The target is a bacterial transcriptional regulator with an XRE-family helix-turn-helix domain: MTDRFDSDAFYVALNATRLSRQKTWKDVAEEAGVNASTLSRIGQGAKPDVNGLAALLSWSNLKAELFIRGGEQQEAEPIAKITALLRADPKLSSNNAKLIEEIVISTYNNLRDK

The starting design is a 79-residue minibinder: SEKEAIKNKLKILAKTSPSGFNKEMKKVIKKARGEAEGEGEADVDEAADEATAEAMFKAEEMSDAEFDAYLDGIVNKIQ

Predicted structure:
Amino acid sequence: MTDRFDSDAFYVALNATRLSRQKTWKDVAEEAGVNASTLSRIGQGAKPDVNGLAALLSWSNLKAELFIRGGEQQEAEPIAKITALLRADPKLSSNNAKLIEEIVISTYNNLRDK
Amino acid sequence: SEKEAIKNKLKILAKTSPSGFNKEMKKVIKKARGEAEGEGEADVDEAADEATAEAMFKAEEMSDAEFDAYLDGIVNKIQ
């Protein structure tokens, strides 16, 4: 029985990042905004909750895909990358980003066939 | 002694295997609380996980001599 997310590999990479930045585990918990018990559980191989994982990935700048088993280095579909970038653009309101996203997806689907 | 072997294992793991240290340290903390025959860590145990995190921090903050004494305080409670 294999978990899809490799928590052990994540913890190892997180520790390497921490050491490279000359931070203690206490510093990591404080800077990422996670409870100390969350770090302890991940270090024991427990699956992190989504918010804790997001906080630690953000702190470390590690990419989640590095730790997903069975998910080789597949590129996200180009359309998915475009929509993610639109949603992340601080110069767009969420409503305007969604409008642009809908236009791009509709046009893309009409033009990509075959 | 058995207790000395436990301390030595933890000291080695603290330097070589972060996940191994956390797993073993939680077992030791639970034994020190009188919880038993070293099995079934299925459920989240917030108190044990907090104590394990504290041990993680102590391993980084303390000198080798200080950490050995810290571990004595925990391991000597095992019966």

The site is mostly helical. On the target, Y11, N15 and R18 lie toward one side, near the aromatic ring of W25 and its neighbors T24 and K26. The surface continues over the small side chains of A36, S37 and S40 to R41, G43 and Q44. The binder covers it with its second and third helices.

All structures and effects described here are computed, not measured. Each mutant is compared with its parent, the best design up to that point.

## Mutant 1: E50S/E60K

Both glutamates are on binder helix 3. E50 only grazes target S37, whereas E60 forms a salt bridge with target R18, rests against T24 and W25, and hydrogen-bonds to the W25 backbone. In this model, the pair appears to leave the binder far worse at binding, with no reliable pose. A lysine facing an arginine is the natural suspect, though the two mutations are not separated.

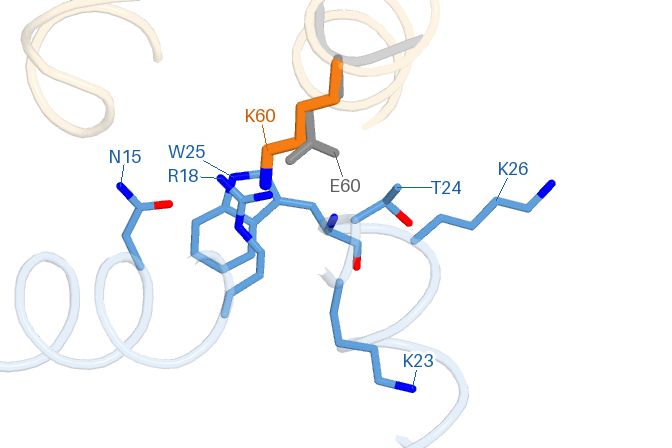
E60K is laid onto the parent's pose near target R18, T24 and W25, with the old side chain gray, the new one orange and target residues blue. The close-ups each come from a single predicted structure, whose polar contacts are dashed; the text follows the consensus of the predictions, so the two can differ.

## Mutant 2: P18R/E50R

Binder P18, in helix 2, sits against target Y11, and E50 is at the fringe of the interface by S37. The predicted call is a large reduction in binding, and the complex cannot be placed with confidence. Two long, positive side chains may be awkward on a site that already carries arginines, but either could be responsible.

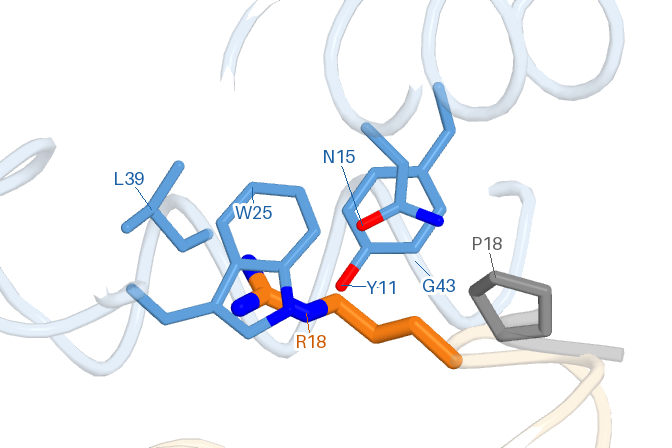
P18R is overlaid on the parent's pose beside target Y11, N15 and W25.

## Mutant 3: E60A

This mutation removes the binder carboxylate that engages target R18 and the W25 backbone. Following E60A, the binder is expected to bind much more weakly, and no dependable pose emerges. With no positive charge introduced, simply losing the glutamate is enough, probably because it anchors this end of helix 3.

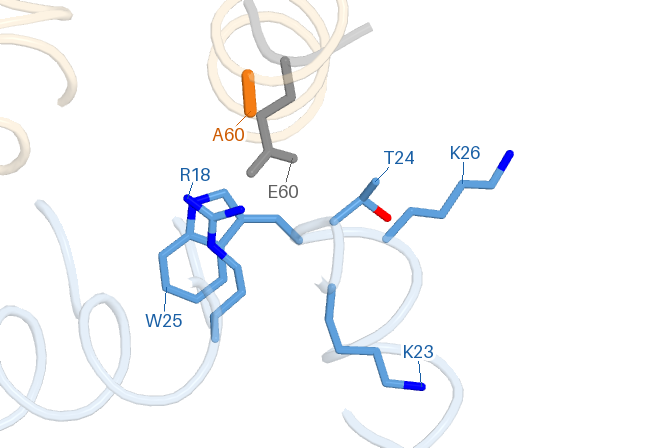
E60A is shown with target R18, T24 and W25.

## Mutant 4: M56V/E61H

On binder helix 3, M56 lies against target W25 and E61 just brushes target K26. It seems from the model that this mutant binds less strongly than the parent, and its placement is uncertain. Valine may be too short to reach the tryptophan, while histidine gives up a negative charge near a lysine. Either could contribute.

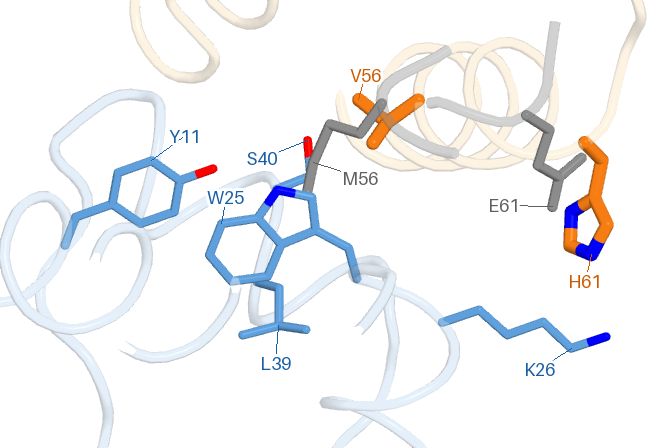
M56V and E61H are shown with target residues including W25 and K26.

## Mutant 5: K26L

The binder's own K26, on helix 2, leans on target Q44 and hydrogen-bonds to it. For predicted binding, K26L is about neutral. Leucine keeps the packing without the hydrogen bond, and binder D49 stops packing against target R41. The lysine's amino group apparently adds little, so the parent stays.

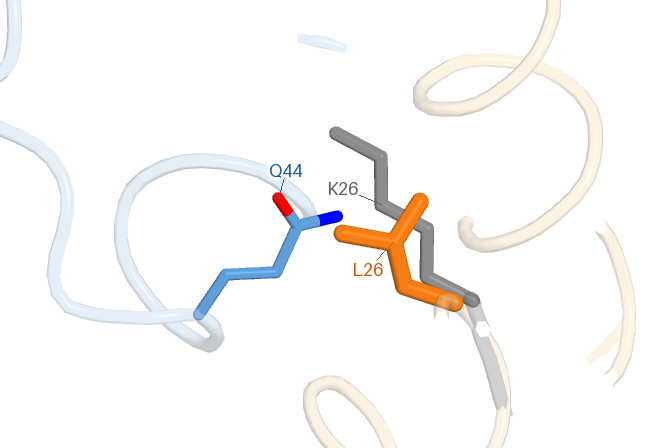
Binder mutation K26L is shown beside target Q44.

## Mutant 6: K23E/E60G

Binder K23, on helix 2, rests on target Q44, and E60 holds target R18 and W25. Predicted binding goes down sharply, leaving no trustworthy pose. Glycine removes the same carboxylate as alanine did and also tends to loosen a helix. That could account for the whole loss, so we learn little about K23E.

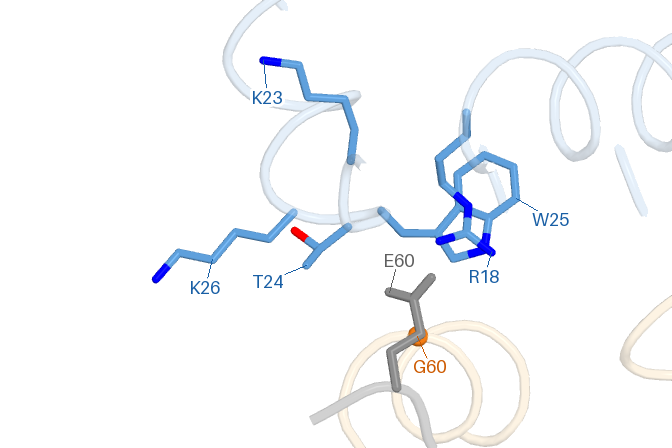
E60G is shown near target R18, T24 and W25.

## Mutant 7: P18R

Here the binder proline against target Y11 becomes arginine, with E50 left alone. In this model, P18R appears to leave the binder worse at binding, without a well-defined pose. The compact proline ring likely suits the tyrosine better than a long, charged chain. The drop is smaller than in mutant 2, suggesting that E50R added to the damage there.

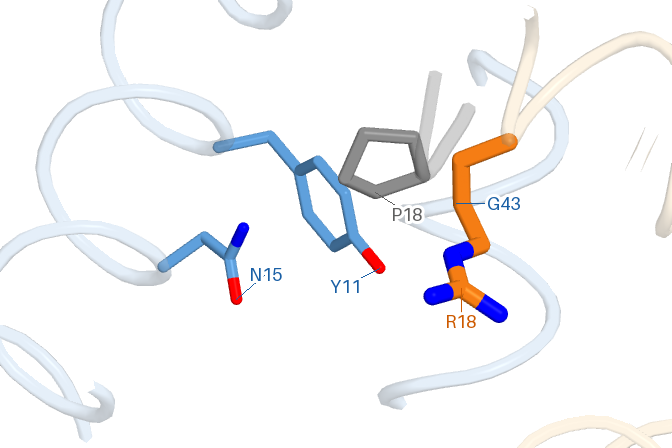
P18R is shown with target Y11, N15 and G43.

## Mutant 8: E50A/T52I

On binder helix 3, E50 skims target S37 and T52 sits against target S40. The predicted call is enhanced binding, and this mutant becomes the parent.

A50 still hardly meets S37, but I52 reaches both S40 and Q44. On helix 2, binder N22 gains a hydrogen bond to the target S40 backbone and K23 a salt bridge to target D8, while binder K26 stops packing on Q44. Isoleucine offers more nonpolar surface and alanine favors a helix, so both may help.

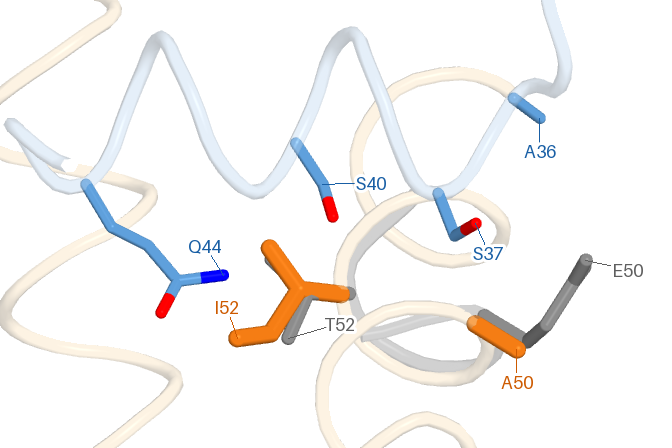
T52I and E50A are shown with target A36, S37, S40 and Q44.

## Mutant 9: D49N/I52L

Binder D49, on helix 3, packs against target S37 and R41, pairs with the R41 charge, hydrogen-bonds to Q44 and makes a backbone hydrogen bond with S40. I52 covers S40 and Q44. Following D49N/I52L, the binder is predicted to bind far more weakly, with no settled pose. Asparagine drops the charge and leucine moves the side-chain branch outward. This mutant alone cannot tell us which matters.

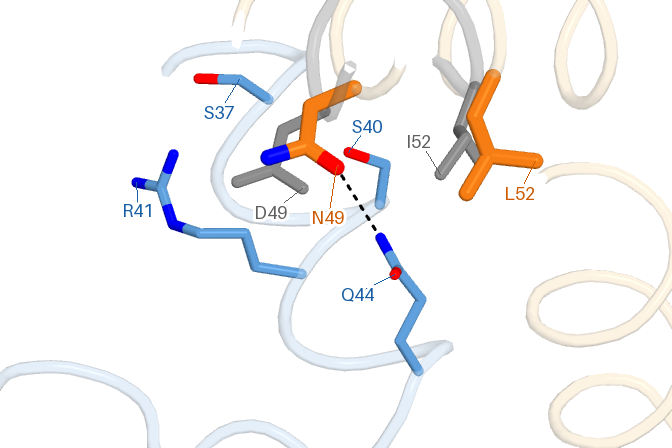
D49N and I52L are shown facing target S37, S40, R41 and Q44.

## Mutant 10: D49S

Serine replaces the binder aspartate that engages target R41 and Q44, with I52 retained. It seems that this mutant binds more strongly than the parent in the prediction, and it is carried forward.

S49 keeps the packing on S37 and R41 and the backbone hydrogen bond with S40, but loses the salt bridge and the bond to Q44. Binder P18 now reaches target W25, S19 meets Y11, and binder K26 trades its hydrogen bond to Q44 for packing. Binder N22 and M56 each lose a contact with S40. The salt bridge is evidently dispensable, and a neutral residue here may let the helices settle more comfortably.

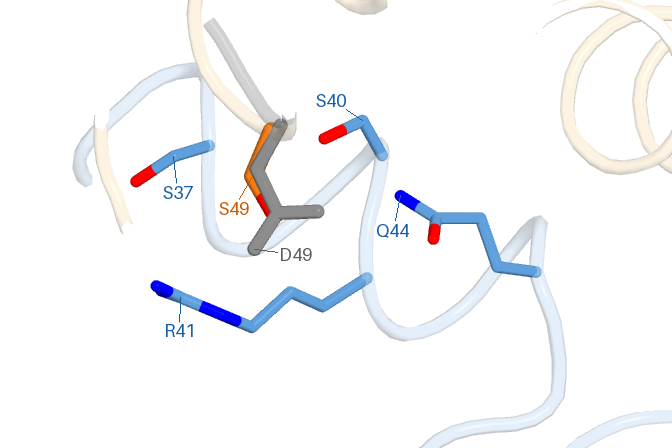
D49S is shown with target S37, S40, R41 and Q44.

## Mutant 11: K23Q/A50L

Binder K23 now pairs with target D8 as well as lying on Q44, while A50 scarcely reaches target S37. For modelled binding, the combination is roughly neutral, and the parent is kept. Q23 holds on to Q44 but loses the salt bridge, L50 packs against S37, and binder K26 comes off Q44. A gain and a loss may cancel, or neither may matter much.

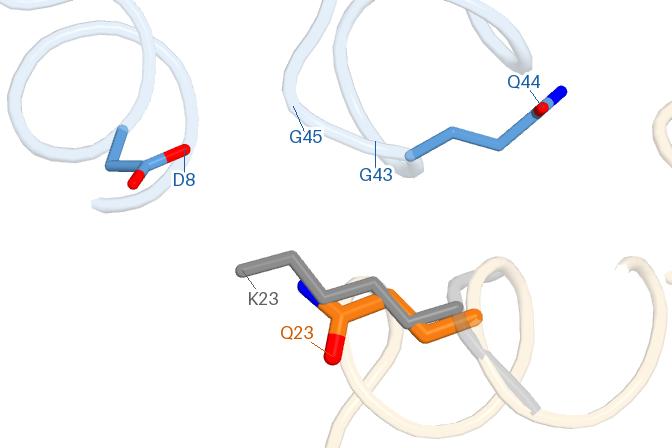
K23Q is shown near target D8 and Q44.

## Mutant 12: P18A

In the current parent, binder P18 nestles among target Y11, N15 and W25. With alanine there, predicted binding falls steeply and no reliable pose remains. Alanine is unlikely to crowd anything, so the loss points to the ring itself, either its contact surface or its restraint on the backbone.

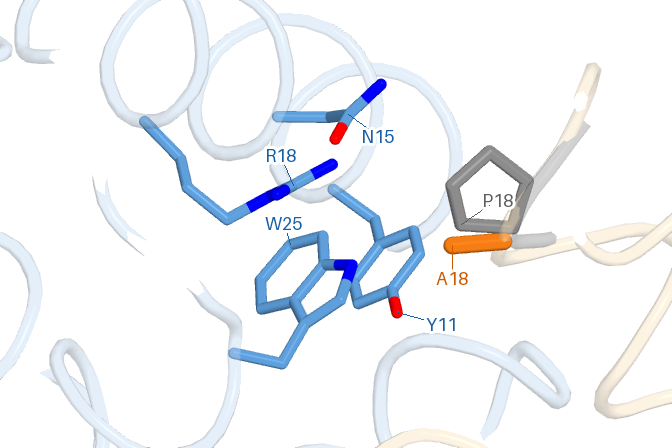
P18A is laid onto the parent's pose among target Y11, N15 and W25.

## Mutant 13: P18V

Valine puts a nonpolar side chain of about proline's size into the same spot by target Y11, N15 and W25. In this model, P18V appears to leave the binder much worse at binding, and the pose is unresolved. With arginine, alanine and valine all falling short, proline's particular geometry probably matters more than hydrophobicity.

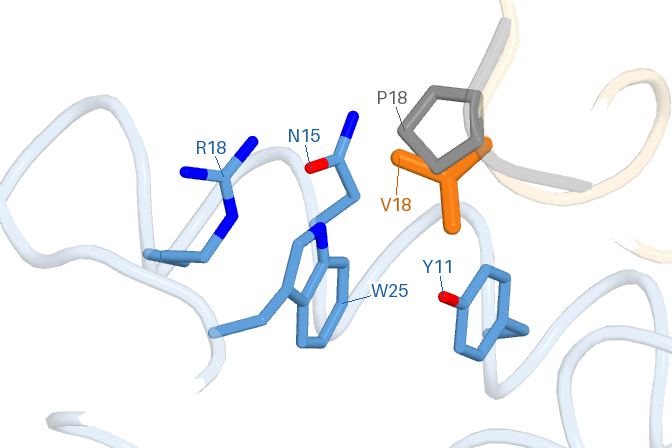
P18V is superimposed on the parent's pose with target Y11, N15 and W25.

## Mutant 14: E46Y/E61Y

Both binder glutamates on helix 3 have positive partners in this parent. E46 pairs with target R41 and hydrogen-bonds to S37, and E61 pairs with target K26. The predicted call is greatly reduced binding, with no credible placement. Tyrosines are bulky and cannot supply either salt bridge, which plausibly explains the loss without showing how it divides.

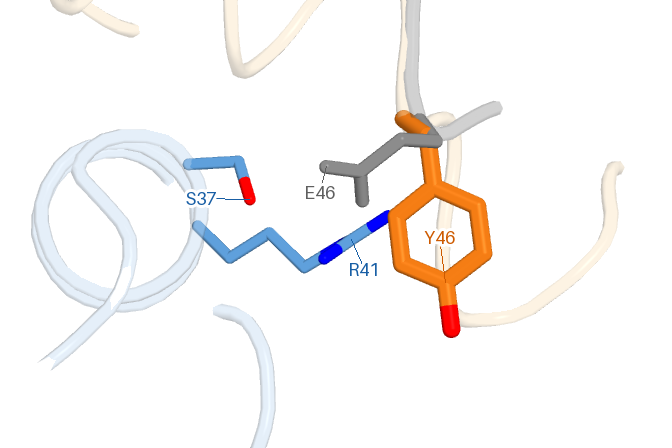
E46Y is laid onto the parent's pose beside target S37 and R41.

## Mutant 15: S49D/E60Q

Binder S49, against target S37 and R41, returns to aspartate, and E60, opposite target R18, becomes its neutral amide. Following these mutations, the binder is expected to bind far more weakly, and its pose is uncertain. Restoring D49 undoes a gain, but that residue was compatible with a good pose in mutant 8. E60Q is therefore the likelier cause of so large a drop, implying that position 60 needs charge as well as length.

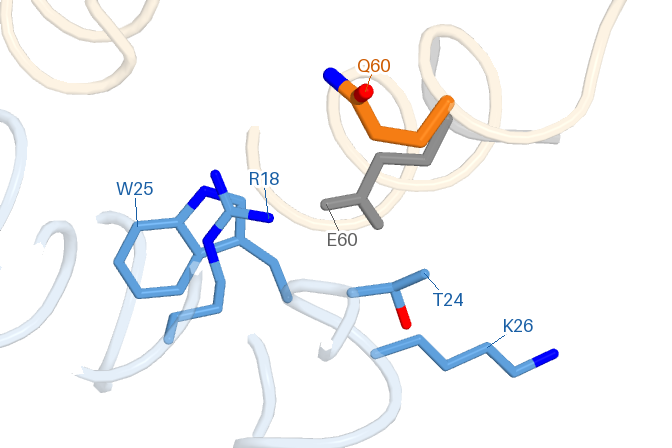
E60Q is overlaid on the parent's pose near target R18, T24 and W25.

## Mutant 16: F57L

Binder F57, on helix 3, lies across target W25, K26 and A36. It seems that the leucine mutant binds much less strongly than the parent in the model, which finds no convincing pose. Leucine is still hydrophobic, but it probably cannot span these three residues as a broad aromatic ring does.

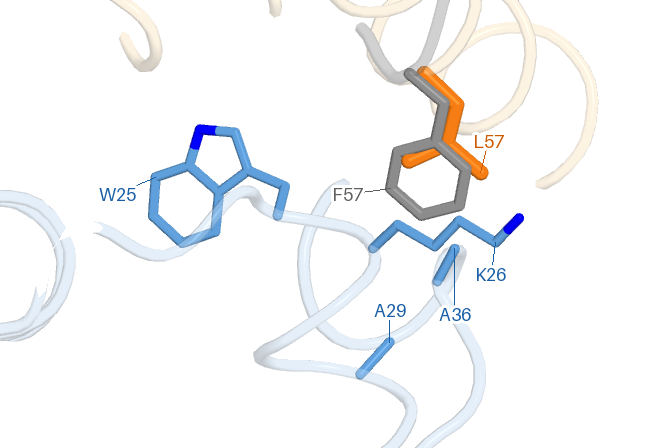
F57L is shown with target W25, K26, A29 and A36.

## Mutant 17: S49N/A50M

Binder S49 contacts target S37, S40 and R41, while A50 has only a glancing contact with S37. For predicted binding, the pair is beneficial, and it becomes the parent.

N49 keeps the serine's contacts and recovers the hydrogen bond to target Q44 without bringing back a charge. M50 packs against S37. Either could supply the gain. Since asparagine is accepted here, I52L becomes the stronger suspect in mutant 9, although position 50 also differs.

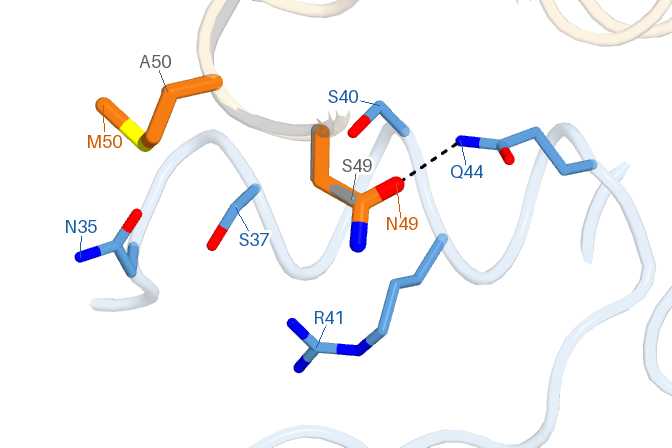
S49N and A50M are shown with target S37, S40, R41 and Q44.

## Mutant 18: S19Y/N49E

Binder S19, on helix 2, touches target Y11, and N49 sits against target S37 and R41 while bonding to S40 and Q44. Predicted binding goes down a long way, with no dependable pose. Tyrosine may crowd Y11, and glutamate may be too long for a position that has accepted only shorter side chains. Neither is tested alone.

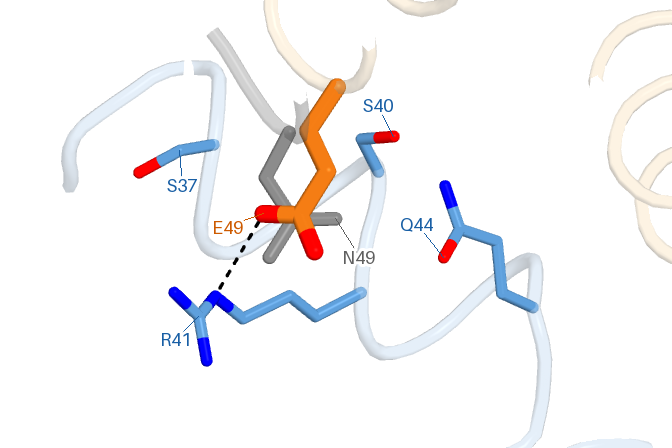
N49E is shown facing target S37, S40, R41 and Q44.

## Mutant 19: K23D/E46A

Binder K23 pairs with target D8 and rests on Q44, while E46 engages target R41 and S37. In this model, the mutations appear to leave the binder far worse at binding, with no clear placement. Aspartate would face another negative charge at D8, and alanine cannot hold R41. Mutant 11 tolerated losing the D8 salt bridge, so repulsion or the loss of E46 is the more likely explanation.

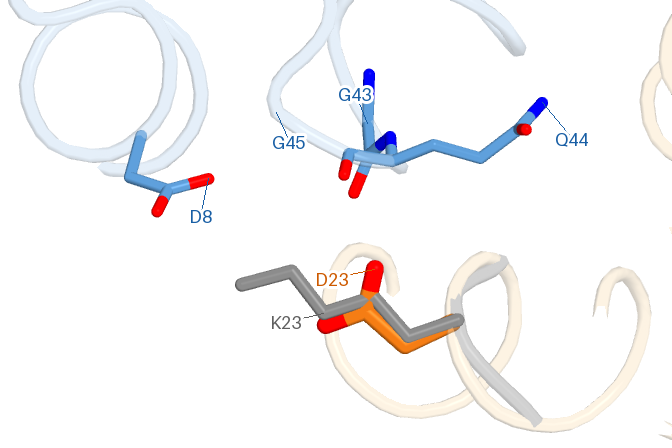
K23D is laid onto the parent's pose near target D8 and Q44.

## The best design and what the target wants

The best design is mutant 17, which differs from the start by D49N/E50M/T52I. It is predicted to bind far better than the starting design, with a confidently modelled interface.

Its sequence is: SEKEAIKNKLKILAKTSPSGFNKEMKKVIKKARGEAEGEGEADVDEAANMAIAEAMFKAEEMSDAEFDAYLDGIVNKIQ

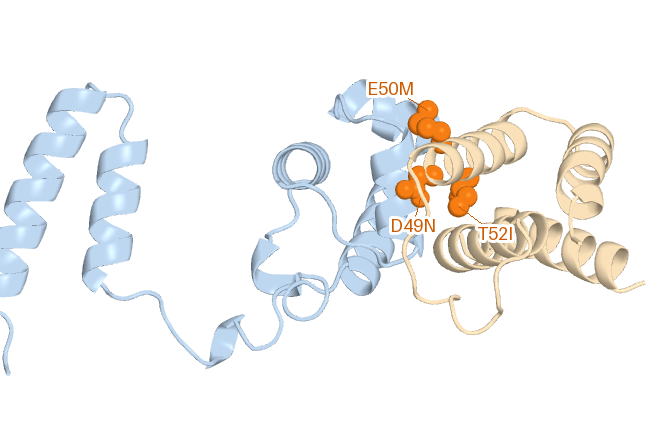
The whole final complex shows the target in pale blue and the binder in pale orange, with side chains that differ from the start as orange spheres.

The predictions favor keeping three binder residues around target W25, each supported by single mutations. P18 fits against target Y11, N15 and W25, F57 spreads its ring over target W25, K26 and A36, and E60 offers a carboxylate to target R18 and the W25 backbone. Even P18V and F57L, modest changes in size, are strongly disfavored.

The improvements come on helix 3, opposite target S37, S40, R41 and Q44. Here the predictions favor a short, neutral, polar residue at binder position 49 and nonpolar neighbors, with methionine at 50 and isoleucine at 52, though those two gained only in combinations. Binder K26 can become leucine with little predicted effect, and K23 can become glutamine, at least alongside A50L.

On the weaker evidence of double mutants, the predictions also favor keeping binder E46 and E61 opposite the target's positive charges and M56 against W25. By the same evidence, avoid an acid at binder position 23 facing target D8, a bulky ring at 19, a long side chain at 49, arginine at 50 and leucine at 52.